# Reading the interface between a nanobody and a nitrate transporter protein

The target comes from a Burkholderia nitrate ABC transporter ATP-binding protein: MFLTPSARVFAEFGTQERKLMFADHLLKHVPLAARIRRVLNERPGHRAPRVRFEQELEDFLSDDAAEETLDAVIDWGRYGEVFSYNDKTEVFSLEDVES

The starting binder is a nanobody: QVQLVETGGGLVQPGGSLRLSCTASGFTSGIRRQRWVRQAPGKGLEWLSGIYVLQGVTTYADSVKGRFTISRDNAKNTLYLQMNSLQPDDTAVYFCAARVVYYDSLLGRYVYARYWGQGTQVTVSS

The target site has an acidic helical face (Glu54, Glu58, Asp63, Asp64, Glu67 and Asp71) that also carries Arg50 and Val51. Beside it, a loop runs from Asp87 through Thr89 to Glu90 on a strand. Residues are numbered sequentially, without an antibody scheme, and all mutations are in the binder. Every structure and binding change here is computed rather than measured.

## CDR1, CDR2 and the acidic helices

Binder Arg32 hydrogen-bonds to the target's Lys88 backbone and touches Glu90, while Arg33 forms salt bridges with target Glu54, Glu58, Asp63 and Glu67. What follows from mutating arginine 32 to leucine and arginine 33 to glycine?

Result: The mutant is predicted to bind more weakly and has no reliable pose, so the starting design stays. Lost charge pairing is a plausible cause.

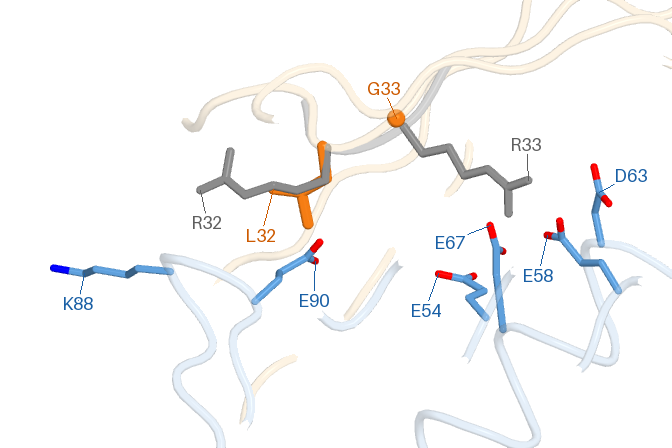
Arginine 32 to leucine and arginine 33 to glycine, overlaid on the earlier pose, with old side chains gray, new ones orange, and target Glu54, Glu58, Asp63, Glu67, Lys88 and Glu90 blue. Each close-up shows one of several predicted models, with close polar atoms joined by dashes; the discussion ignores those that don't recur across predictions.

Binder Arg33 faces that acidic cluster, whereas Thr59 only grazes target Gln55. How does the design respond to changing arginine 33 to lysine and threonine 59 to tyrosine?

Result: The pair is predicted to stabilize the complex, and both mutations carry forward. Lys33 keeps the salt bridges except that to target Glu58. Tyr59 lies against target Glu58 and Asp63, hydrogen-bonding to the latter. Either mutation could account for the gain.

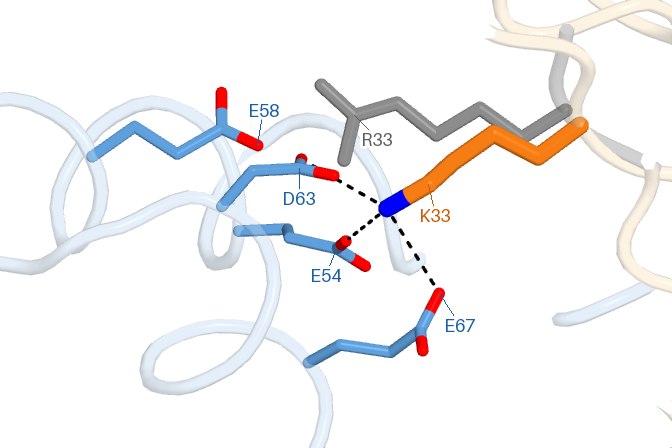
Arginine 33 to lysine, with target Glu54, Glu58, Asp63 and Glu67.

Binder Tyr52 now touches target Val51 and hydrogen-bonds to Glu54 and Glu58, while binder Tyr110 rests on target Asp87 and Lys88. What if we mutate tyrosine 52 to leucine and tyrosine 110 to glutamine?

Result: This mutant is predicted to bind far more weakly than the best design so far and cannot be placed reliably. Removing both rings may loosen the helical and loop contacts together.

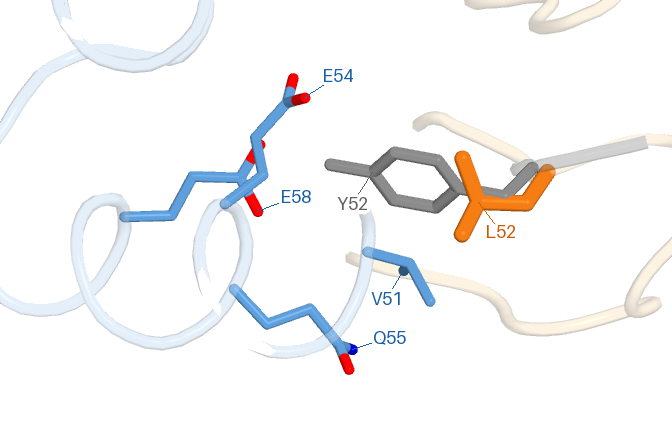
Tyrosine 52 to leucine, overlaid on the earlier pose beside target Val51, Glu54, Gln55 and Glu58.

Binder Arg35 forms salt bridges with target Asp63 and Asp64, and Tyr110 covers the target loop. What comes of changing arginine 35 to asparagine and tyrosine 110 to asparagine?

Result: The mutations are predicted to destabilize the complex greatly, leaving no trustworthy pose. Short, neutral asparagine probably replaces neither arginine's charge nor tyrosine's broad surface.

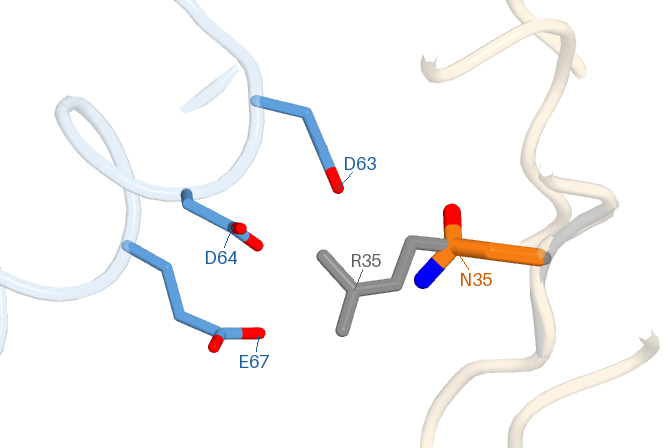
Arginine 35 to asparagine, overlaid on the earlier pose near target Asp63, Asp64 and Glu67.

With the same salt bridges and loop contacts in play, what about arginine 35 to leucine and tyrosine 110 to leucine?

Result: The mutant is predicted to bind more weakly than the best design so far. Leu35 has no lasting partner, Leu110 meets target Asp71, and binder Arg32 shifts from the loop to target Glu67. Leucine may preserve some packing without holding the original arrangement.

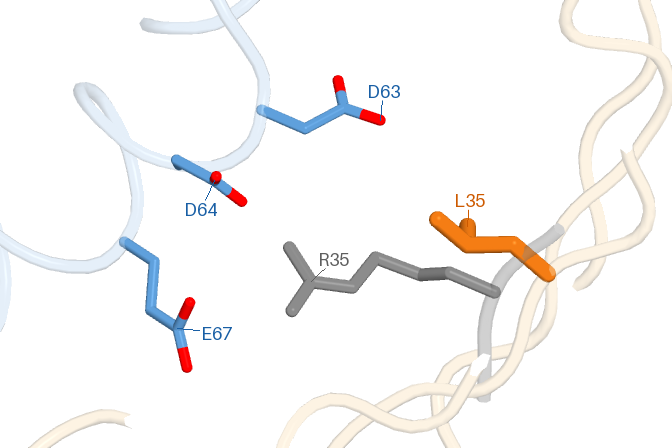
Arginine 35 to leucine, with target Asp63, Asp64 and Glu67.

Binder Arg35 pairs with the target's helical aspartates, and Tyr52 bonds to its glutamates. How do the mutations arginine 35 to tyrosine and tyrosine 52 to isoleucine fare?

Result: Much weaker binding is predicted, with no dependable placement. The likely cost is losing a positive charge and a well-placed hydroxyl, both suited to carboxylates.

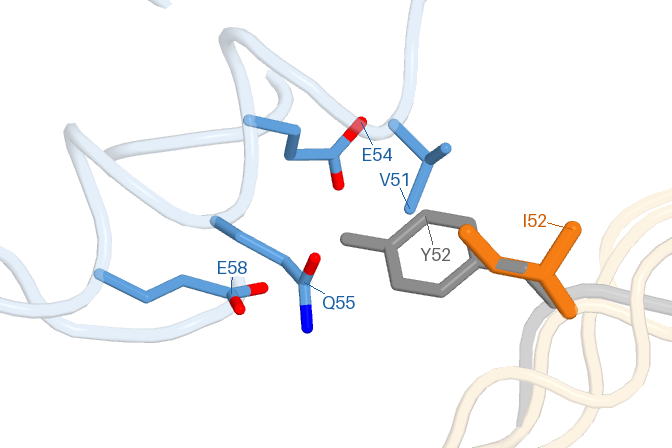
Tyrosine 52 to isoleucine, overlaid on the earlier pose beside target Val51, Glu54, Gln55 and Glu58.

## CDR3 and the surface around target Arg50 and Val51

Binder Arg99 forms salt bridges with target Glu67 and Asp71, but also sits near the target's positively charged Arg50. What does mutating arginine 99 to serine do?

Result: This single mutation is predicted to destabilize the complex severely, and no convincing pose emerges. Attraction to the acids apparently outweighs repulsion from Arg50.

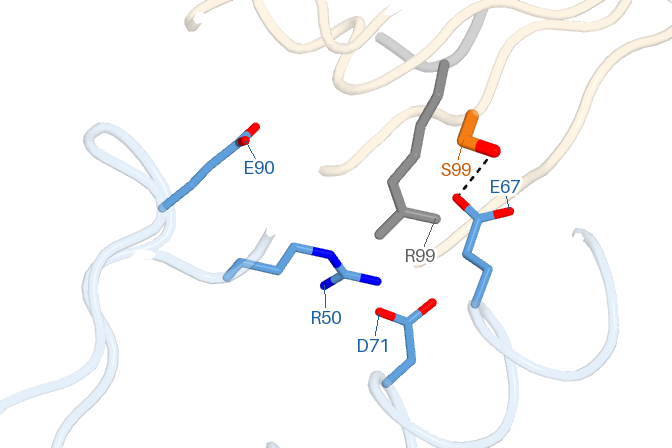
Arginine 99 to serine, with target Arg50, Glu67, Asp71 and Glu90.

Binder Gln34 makes no consistent target contact, and binder Gln55 leans on target Val51. What happens on changing glutamine 34 to glutamate and glutamine 55 to valine?

Result: Predicted to bind more tightly, this mutant becomes the best design so far. Glu34 still lacks a steady partner, and Val55 only brushes Val51. Binder Arg35 gains a salt bridge to target Glu67, while binder Tyr112 moves its hydrogen bond from target Glu90 to Asp87. The mutated residues' own contacts do not explain the gain.

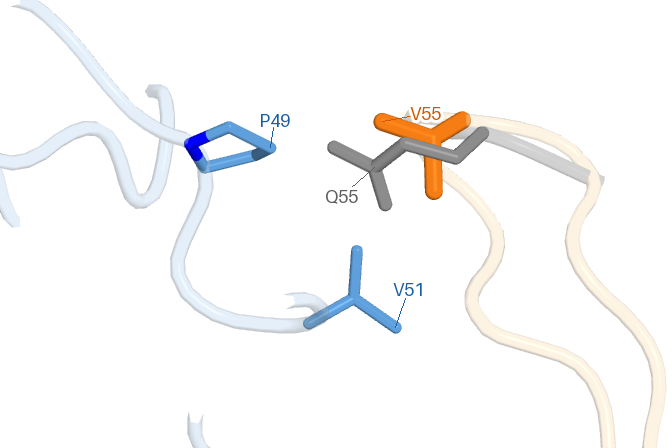
Glutamine 55 to valine, with target Pro49 and Val51.

Binder Tyr52 hydrogen-bonds to target Glu58, as Tyr112 does to target Asp87. What is the effect of mutating tyrosine 52 to leucine and tyrosine 112 to glutamate?

Result: The pair is predicted to destabilize the complex strongly, leaving its geometry uncertain. Leucine's side chain cannot hydrogen-bond, and glutamate may be repelled by Asp87.

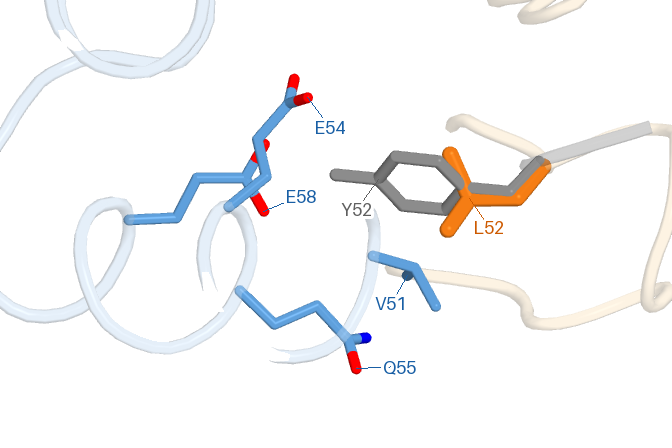
Tyrosine 52 to leucine, superimposed on the earlier pose with target Val51, Glu54, Gln55 and Glu58.

Binder Val111 lies between two interface tyrosines but has no persistent target contact. Does changing valine 111 to glycine matter?

Result: Predicted binding is essentially unchanged, and valine stays. Glycine makes no steady contact either, suggesting that this side chain contributes little.

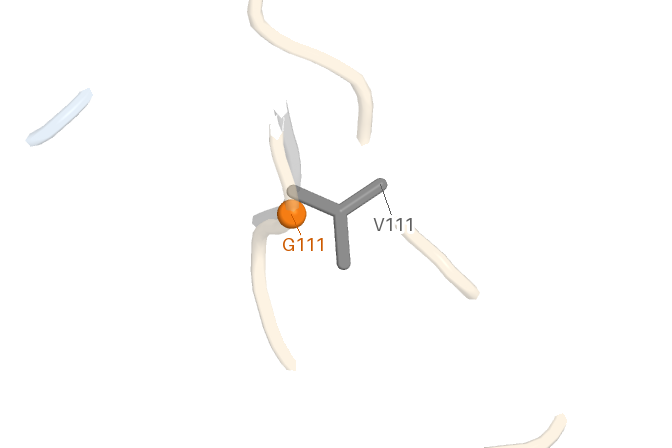
Valine 111 to glycine, with no target residue close enough to draw.

Binder Leu54 sits against target Thr89, and Arg99 bridges target Glu67 and Asp71. What if we change leucine 54 to arginine and arginine 99 to tyrosine?

Result: The mutant is predicted to bind far more weakly, without a credible pose. As with serine, losing the charge at 99 could suffice, so the effect of Arg54 is unknown.

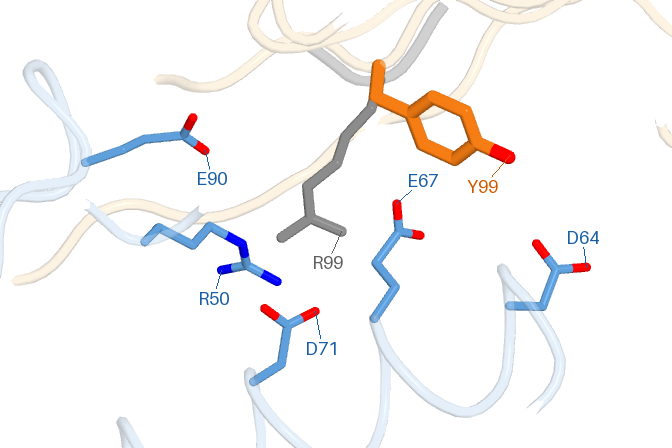
Arginine 99 to tyrosine, overlaid on the earlier pose among target Arg50, Asp64, Glu67, Asp71 and Glu90.

Binder Arg99 and Arg114 share target Glu67, and Arg114 also pairs with target Asp64. What follows from mutating arginine 99 to proline and arginine 114 to phenylalanine?

Result: A large destabilization is predicted, and the binder cannot be positioned with confidence. Neither replacement can form salt bridges, and proline may also distort CDR3.

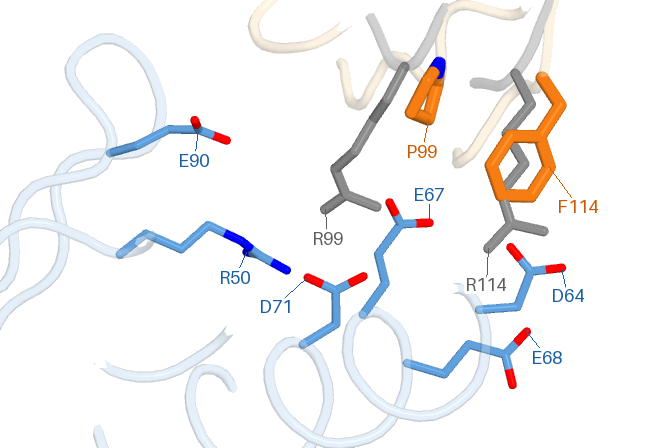
Arginine 99 to proline and arginine 114 to phenylalanine, overlaid on the earlier pose near target Arg50, Asp64, Glu67 and Asp71.

Binder Tyr52 contacts target Val51, Glu54 and Glu58, while Tyr112 bonds to target Asp87. How does this mostly acidic setting receive tyrosine 52 to arginine and tyrosine 112 to histidine?

Result: This mutant is predicted to bind much more weakly, with its pose unresolved. Adding positive charge apparently cannot make up for the shape and reach of one or both tyrosines.

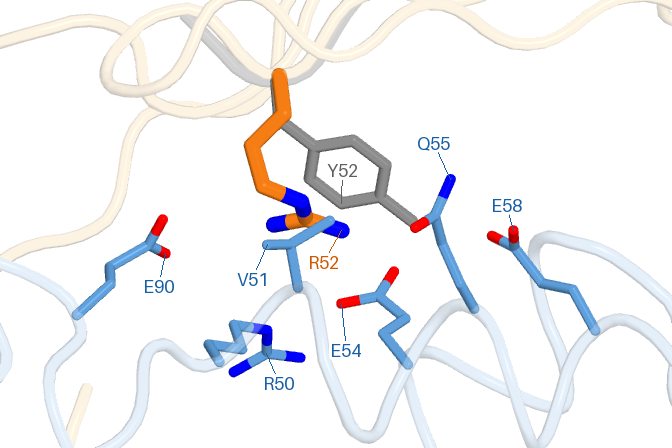
Tyrosine 52 to arginine, overlaid on the earlier pose near target Arg50, Val51, Glu54 and Glu58.

Binder Val55 skims target Val51, and Tyr59 touches target Glu58 and bonds to Asp63. What happens on reverting valine 55 to glutamine and tyrosine 59 to threonine?

Result: The mutant is predicted to bind about as tightly, so Val55 and Tyr59 remain. Binder Gln55 settles against Val51 again, Thr59 makes only glancing contact, and Lys33 gains a salt bridge to target Glu58. These shifts may offset one another.

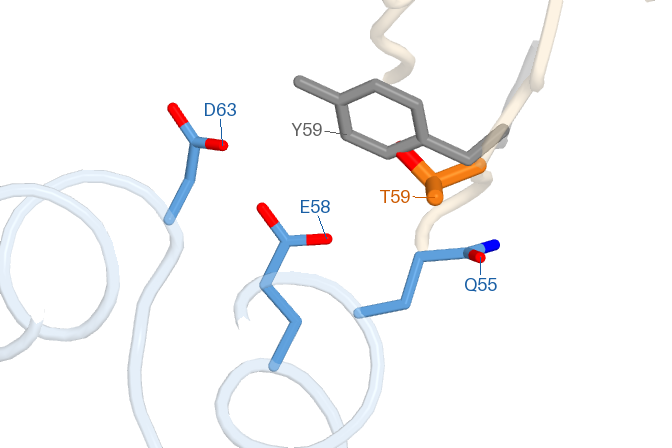
Tyrosine 59 to threonine, with target Gln55, Glu58 and Asp63.

## The target loop at Asp87 and Lys88

Binder Arg32 still hydrogen-bonds to the target's Lys88 backbone and touches Glu90. What does mutating arginine 32 to glutamine do?

Result: The mutation is predicted to stabilize the complex and joins the best design so far. Gln32 bonds to the target's Asp87 backbone and keeps the Glu90 contact. Binder Tyr112 gains packing against Asp87, although Lys33 loses its bridge to target Asp63. A neutral hydrogen-bond donor may sit more comfortably beside the target's positive Lys88.

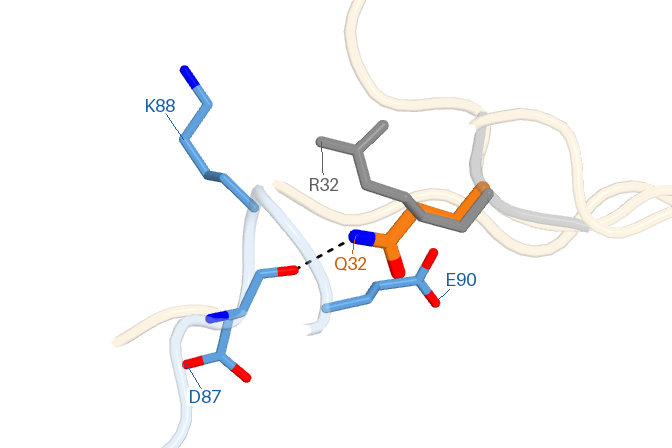
Arginine 32 to glutamine, with target Asp87, Lys88 and Glu90.

With binder Gln32 on that backbone and Tyr59 against target Glu58 and Asp63, what comes of changing glutamine 32 to arginine and tyrosine 59 to threonine?

Result: Weaker binding is predicted. Arg32 returns to the Lys88 backbone, and Thr59 scarcely reaches the target. Binder Lys33 and Arg114 gain salt bridges, which apparently do not compensate for the altered fit.

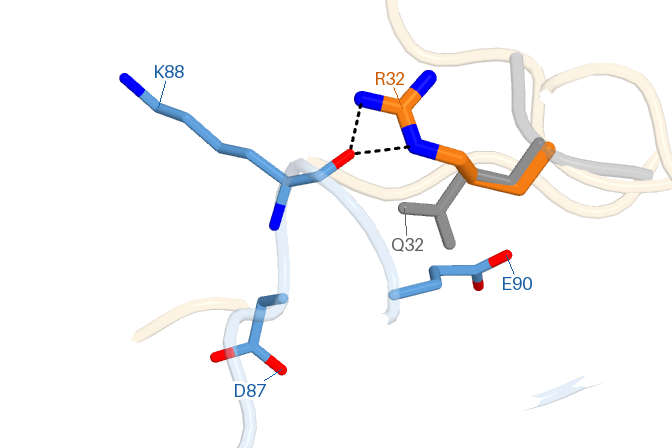
Glutamine 32 to arginine, with target Asp87, Lys88 and Glu90.

Binder Val57 rests on target Val51, and Tyr110 on target Asp87 and Lys88. How do valine 57 to serine and tyrosine 110 to histidine affect the design?

Result: Together they are predicted to destabilize the complex and are dropped. His110 keeps the loop contacts, but Ser57 only grazes target Val51 and Gln55, and binder Arg35 loses its bridge to target Asp64. Reduced hydrophobic packing may be responsible, though the smaller ring could contribute.

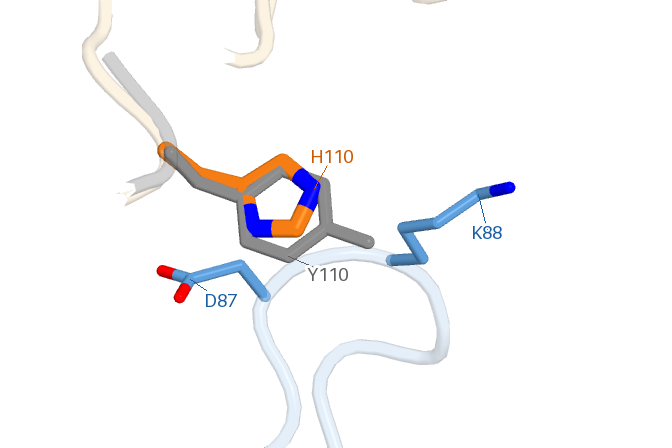
Tyrosine 110 to histidine, with target Asp87 and Lys88.

## The whole interface

The best design overall is: QVQLVETGGGLVQPGGSLRLSCTASGFTSGIQKERWVRQAPGKGLEWLSGIYVLVGVTYYADSVKGRFTISRDNAKNTLYLQMNSLQPDDTAVYFCAARVVYYDSLLGRYVYARYWGQGTQVTVSS

It carries arginine 32 to glutamine, arginine 33 to lysine, glutamine 34 to glutamate, glutamine 55 to valine and threonine 59 to tyrosine. It is predicted to bind far more tightly than the start, with moderate confidence in the modelled interface.

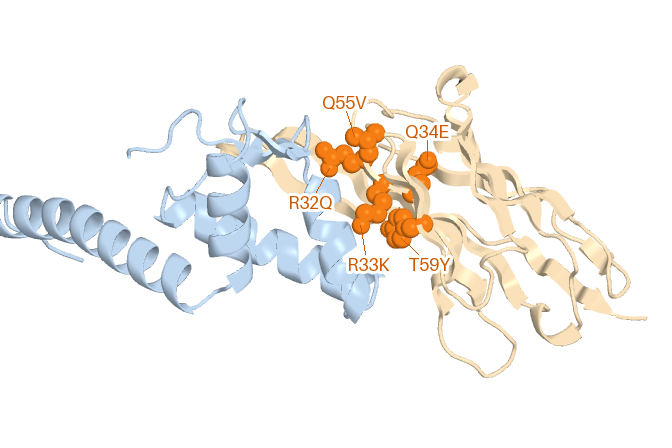
The final complex, with the target pale blue, the binder pale orange and side chains that differ from the start as orange spheres.

The predictions favor long, positive binder side chains against the acidic helices: Lys33, Arg35, Arg99 and Arg114. The case is clearest for Arg99, the only one mutated alone. At the target loop, they favor neutral, hydrogen-bonding glutamine over arginine at binder position 32.

They also favor keeping binder Tyr52, Tyr110 and Tyr112 for ring packing or hydrogen bonds, and hydrophobic Val57 against target Val51, although this evidence comes from paired mutations. Binder position 111 appears tolerant, as do 55 and 59 when reverted together. The changes to avoid are stripping positive charge from the side facing the helices and trading the tyrosines at 52, 110 and 112 for smaller or charged residues.